Antibody Fv variants against a SiaC family protein

The target is a SiaC family regulatory phosphoprotein domain-containing protein from Bacteroidota.

Target sequence: MSVLEIPAKEAAPYVRFDEENATLQLKGKSYDDDVVMLFTMLRSKLKAFGDKNPEKLDVNIYLKYFNTSSSKCLFDLLMELKNMEDKGTKLKIIWNFVEGDEEMGEEIEDFRDSLDMDFDIEPLAEDL

Starting Fv, numbered sequentially along each chain: VH: QVQLVQSGAEVKKPGSSVKVSCKASGYTSDFSLISWVRQAPGQGLEYLGYILPYYGYANYNDKFKGRVTITADKSTSTAYMELSSLRSEDTAVYYCARGDVLSDRFGFDVWGQGTMVTVSS VL: DVVMTQSPLSLPVTLGQPASISCRSSQSVQTRFGSYKIYWFQQRPGQSPRRLIYKVSNRASGVPDRFSGSGSGTDFTLKISRVEAEDVGVYYCMQRYKNYATFGQGTKLEIK

The structures here are computed rather than measured, so every effect on binding is a prediction.

The first step changes heavy-chain tyrosine 55 to isoleucine and light-chain phenylalanine 33 to arginine. The tyrosine lies against target Phe75, Asp76 and Met79 and hydrogen-bonds to Asp76; the phenylalanine covers target Phe97, Glu102, Gly105, Glu106 and Glu109. The variant is predicted to bind far worse. It has no reliable pose, and either lost ring could be responsible. The starting design remains the template, the best so far.

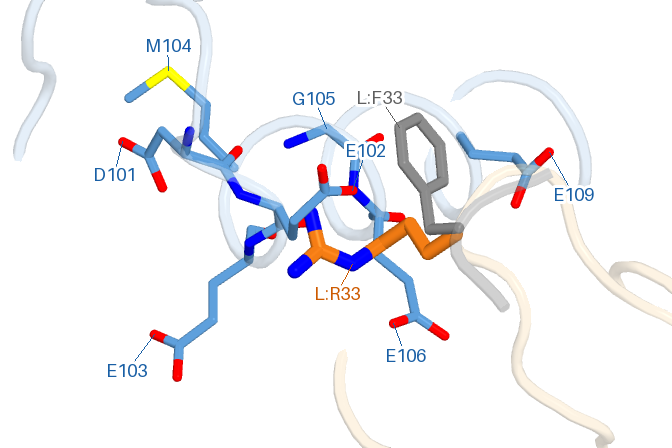
Light-chain phenylalanine 33 (gray) to arginine (orange), overlaid on the earlier pose near target Glu102, Glu106 and Glu109 (blue). Throughout, dashed lines are the polar contacts of just the one model drawn; the text counts only contacts that most of the models share.

Step two changes heavy-chain tyrosine 55 to aspartate alone, removing the same ring from target Phe75, Asp76 and Met79. This is a far poorer predicted binder, again without a trustworthy pose. Aspartate probably sacrifices packing while bringing a negative charge toward Asp76.

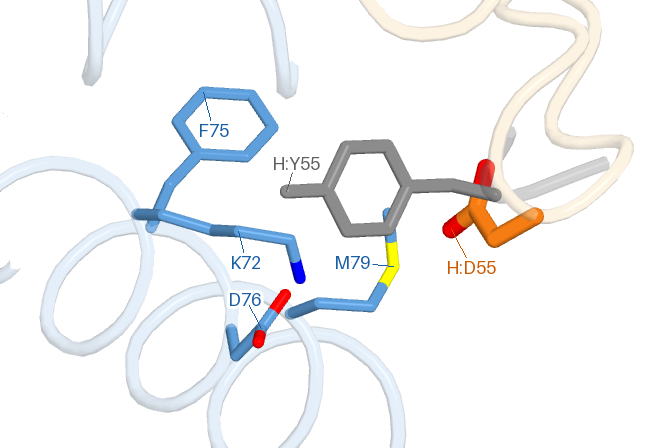
Heavy-chain tyrosine 55 to aspartate, overlaid on the earlier pose near target Phe75, Asp76 and Met79.

Step three takes light-chain arginine 32 to glutamine and phenylalanine 33 to leucine. The arginine hydrogen-bonds to the backbone of target Ile121, while the phenylalanine spans target Phe97 and the adjacent helix. The pair is expected to enhance affinity and enters the template. Gln32 keeps the Ile121 bond and adds one to target Arg112, and Leu33 retains most of the packing. Both backbones bond to target Glu109, as does light-chain Thr31. This step alone cannot apportion the credit.

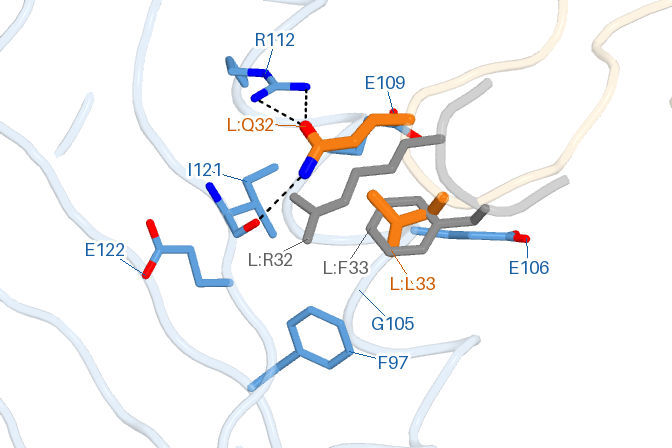
Light-chain arginine 32 to glutamine and phenylalanine 33 to leucine, with target Phe97, Glu109, Arg112 and Ile121.

Next comes light-chain lysine 98 to tyrosine, where the lysine rests against target Asp113. The variant is predicted to bind worse. Tyrosine finds no lasting contact, and heavy-chain Tyr54 loses a hydrogen bond to target Lys72. A flexible, positive side chain presumably suits this acidic spot better.

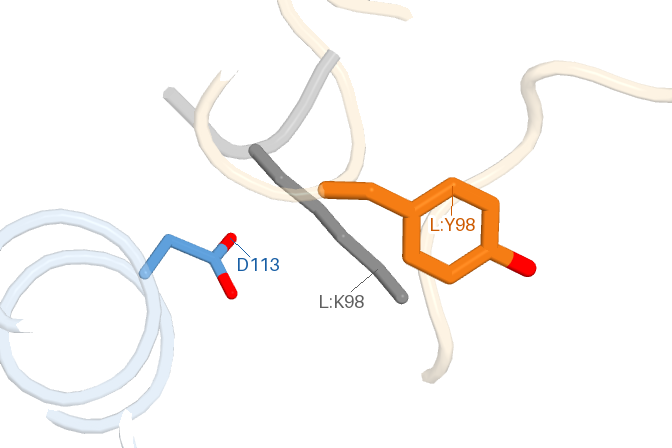
Light-chain lysine 98 to tyrosine, with target Asp113.

Step five returns light-chain leucine 33 to phenylalanine. The leucine touches target Phe97, Gly105, Glu106 and Glu109. The result is a better predicted binder and the new template. The ring also reaches target Glu102 and Ile121, which seems to outweigh the loss of the Glu109 hydrogen bonds from light-chain positions 31 and 33. Only Gln32 now differs from the start, so that mutation is favorable by itself.

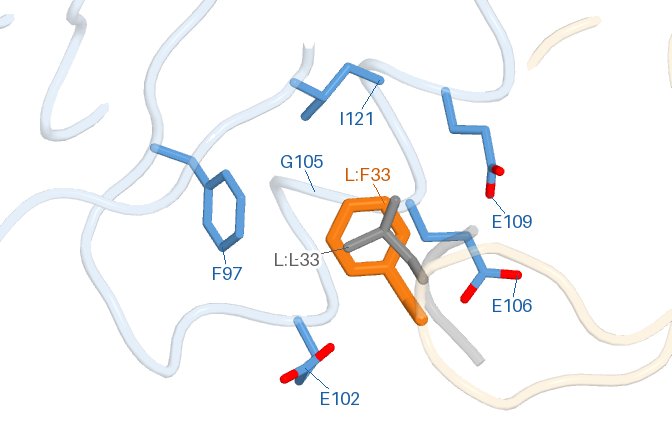
Light-chain leucine 33 to phenylalanine, with target Phe97, Glu102, Glu109 and Ile121.

Step six combines heavy-chain tyrosine 55 to isoleucine with tyrosine 57 to tryptophan. Tyr55 sits over target Phe75, Asp76 and Met79; Tyr57 meets target Met79, Lys82 and Leu115 and bonds to the Leu115 backbone. Together the mutations are expected to reduce affinity sharply. No dependable pose emerges, and since replacing Tyr55 can be costly alone, the tryptophan cannot be judged.

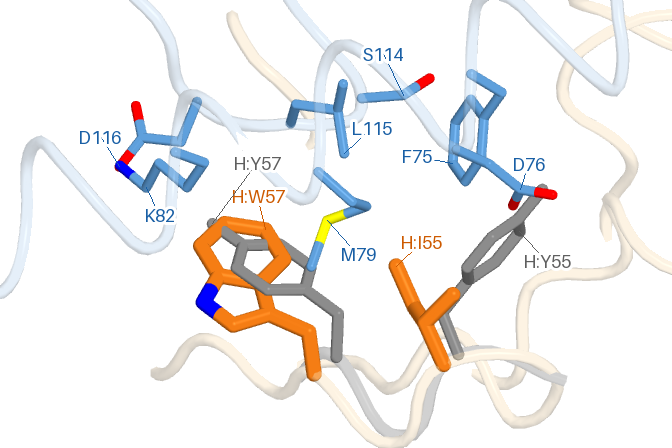
Heavy-chain tyrosine 55 to isoleucine and tyrosine 57 to tryptophan, with target Phe75, Met79, Lys82 and Leu115.

In the same loop, CDR-H2, step seven changes heavy-chain leucine 52 to histidine. The leucine leans on target Phe75. This variant is a far poorer predicted binder. Histidine still touches Phe75, but heavy-chain Phe31, Tyr57 and Val101 lose contact with target Phe111, Met79 and Phe75, respectively. A polar ring probably unsettles this hydrophobic cluster, and new salt bridges elsewhere do not compensate.

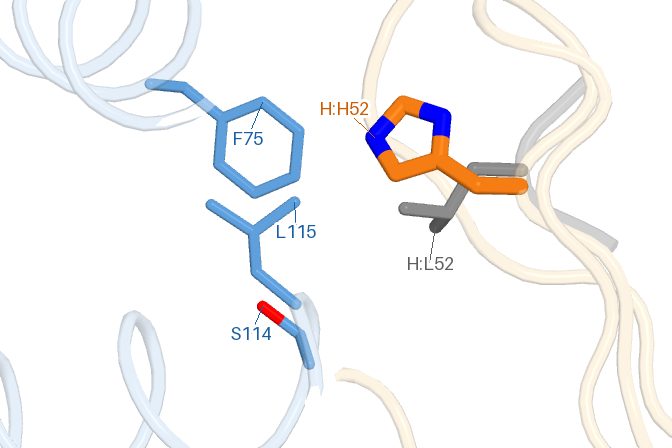
Heavy-chain leucine 52 to histidine, with target Phe75, Ser114 and Leu115.

Step eight pairs heavy-chain tyrosine 57 to methionine with light-chain glutamine 32 to tryptophan. The tyrosine contacts target Met79, Lys82 and Leu115, and the glutamine hydrogen-bonds with target Glu109 and Ile121. The design is predicted to bind far worse and cannot be placed with confidence. Lost hydrogen bonds or the tryptophan's bulk could contribute, but the two mutations cannot be separated.

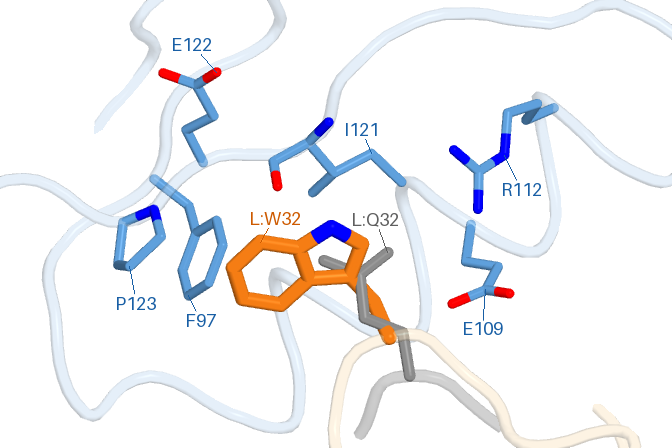
Light-chain glutamine 32 to tryptophan, with target Glu109, Arg112 and Ile121.

Step nine changes heavy-chain arginine 105 to proline in CDR-H3, where the arginine has no stable target contact. The mutation is expected to enhance affinity and joins the template. Proline settles against target Asp110, and light-chain Arg96 gains salt bridges to target Asp110 and Asp113, although a few contacts elsewhere lapse. Proline may steady the loop or make room for Arg96 to reach those acids.

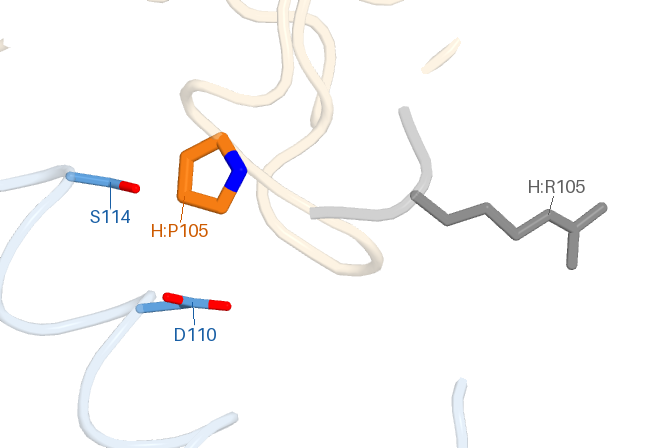
Heavy-chain arginine 105 to proline, with the old binder overlaid on the new pose near target Asp110 and Ser114.

Step ten takes heavy-chain tyrosine 55 to asparagine and light-chain threonine 31 to arginine. The tyrosine covers target Phe75 and Met79 and bonds to Asp76; the threonine touches target Glu109. This is a much poorer predicted binder. Asn55 keeps only Met79, and heavy-chain Tyr57 loosens its hold. Arg31 forms salt bridges with target Glu109 and Asp113 but approaches the target's positive Arg112. The missing tyrosine is the likelier cause, though repulsion may contribute.

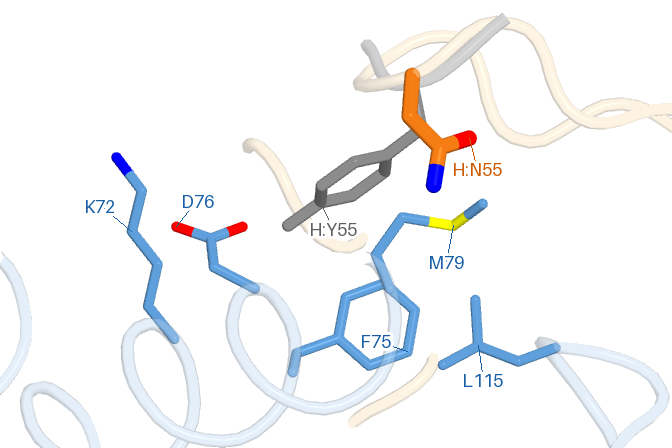
Heavy-chain tyrosine 55 to asparagine, with target Phe75, Asp76 and Met79.

Step eleven, light-chain serine 35 to methionine, replaces a residue that hydrogen-bonds to target Glu106. Predicted binding is about the same, so the template stays. Methionine lies against Glu106 instead, and that packing may offset the lost bond and small losses elsewhere.

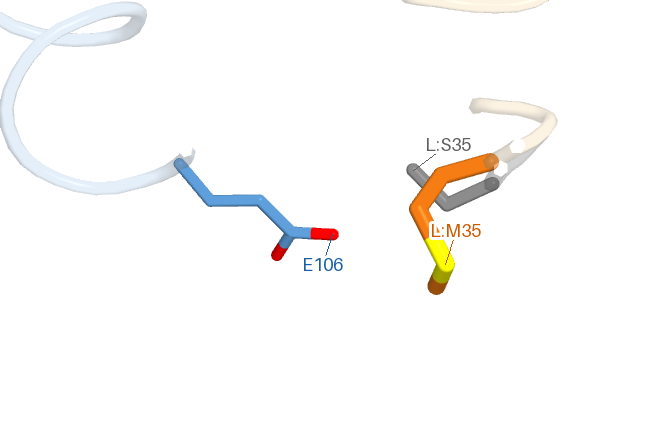
Light-chain serine 35 to methionine, with target Glu106.

Step twelve changes light-chain glutamine 32 to glutamate; the glutamine now bonds only to the backbone of target Ile121. Expected affinity is essentially unchanged, and glutamine is kept. Glutamate trades that bond for a salt bridge to target Arg112 while sitting near the like-charged Glu109 of the target, effects that plausibly cancel.

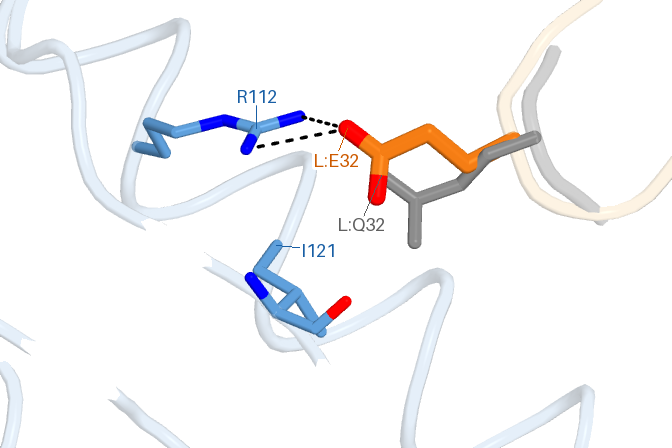
Light-chain glutamine 32 to glutamate, with target Arg112 and Ile121.

Step thirteen is light-chain asparagine 99 to lysine, where the asparagine hydrogen-bonds to target Asp116. The variant is predicted to bind about as well and is not adopted. Lysine makes no persistent contact, light-chain Arg96 loses its bridge to target Asp110, and heavy-chain Tyr55 gains packing against target Asp76. The asparagine's bond appears dispensable.

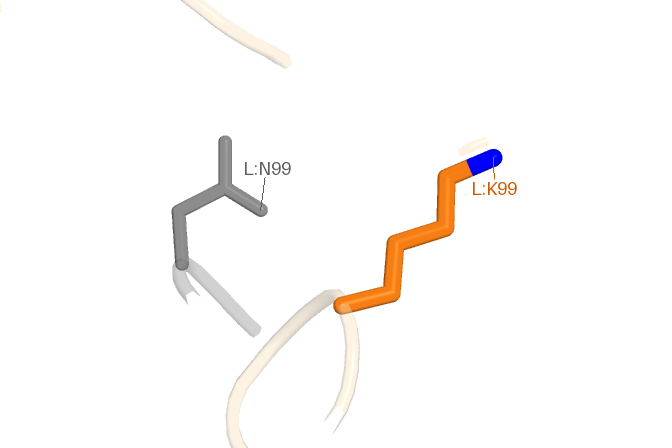
Light-chain asparagine 99 to lysine, with the old binder overlaid on the new pose.

Step fourteen changes heavy-chain tyrosine 50 to arginine. The tyrosine rests on target Ser114 and bonds to its backbone. The mutation is expected to reduce affinity. Arginine bonds to the backbones of target Asp113 and Ser114 but loses the packing, suggesting that the ring's fit matters more than added hydrogen bonding.

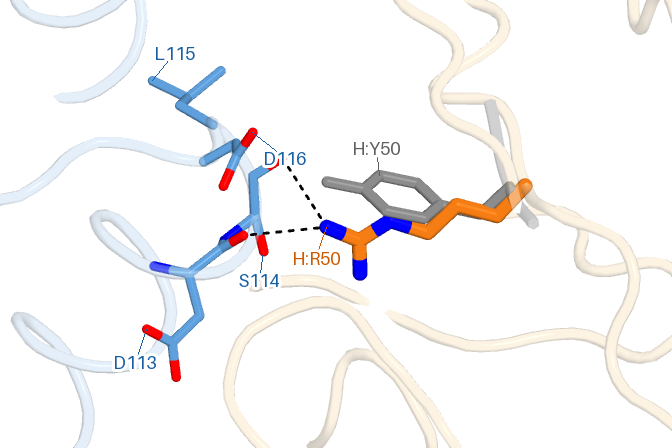
Heavy-chain tyrosine 50 to arginine, with target Asp113 and Ser114.

Step fifteen combines heavy-chain tyrosine 55 to leucine with proline 105 to asparagine. The tyrosine engages target Phe75, Asp76 and Met79, and the proline touches target Asp110. The variant is predicted to bind far worse. Leucine keeps the hydrophobic contacts but cannot bond to Asp76, while asparagine only grazes target Asp110 and Ser114. Heavy-chain Leu52 also slips off Phe75, and Tyr57 loses its bond to target Leu115. Either mutation could account for the decline.

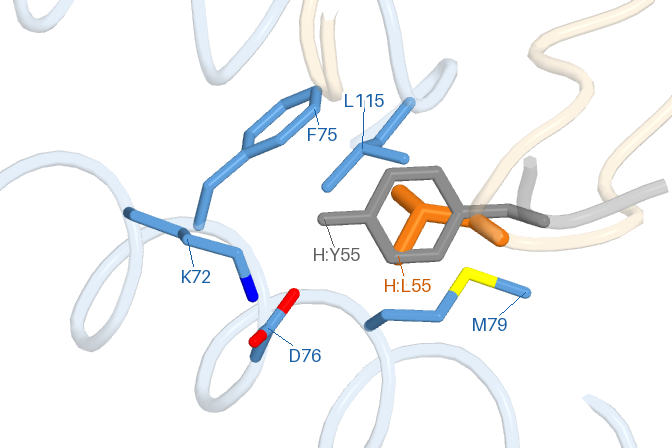
Heavy-chain tyrosine 55 to leucine, with target Phe75, Asp76 and Met79.

The best design is the template from step nine, carrying light-chain arginine 32 to glutamine and heavy-chain arginine 105 to proline. It is a far better predicted binder than the start, with a confidently modeled interface.

Final sequence: VH: QVQLVQSGAEVKKPGSSVKVSCKASGYTSDFSLISWVRQAPGQGLEYLGYILPYYGYANYNDKFKGRVTITADKSTSTAYMELSSLRSEDTAVYYCARGDVLSDPFGFDVWGQGTMVTVSS VL: DVVMTQSPLSLPVTLGQPASISCRSSQSVQTQFGSYKIYWFQQRPGQSPRRLIYKVSNRASGVPDRFSGSGSGTDFTLKISRVEAEDVGVYYCMQRYKNYATFGQGTKLEIK

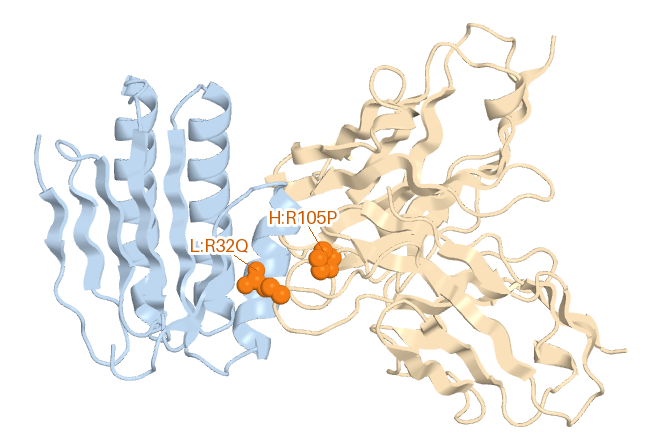
The final complex, with the target pale blue, the binder pale orange and side chains that differ from the start as orange spheres.

The predictions favor aromatic and nonpolar side chains over target Phe75, Met79 and Leu115. Heavy-chain Tyr55 supplies both a ring and a hydrogen bond to target Asp76, and every variant lacking it fares far worse. Beside it, the heavy chain does best with Leu52 and with Tyr50 against target Ser114. Heavy-chain Tyr57 also covers this patch, though it is never tested alone.

Along the target's acidic helix, the predictions favor a broad ring at light-chain 33, glutamine or glutamate over arginine at light-chain 32, and proline at heavy-chain 105, with light-chain Arg96 meeting target Asp110 and Asp113. Light-chain 98 prefers lysine to tyrosine, while light-chain 35 and 99 tolerate the mutations tried. They argue against putting polar residues into the hydrophobic cluster, or giving up a well-fitted ring for a charge simply because the nearby surface is acidic.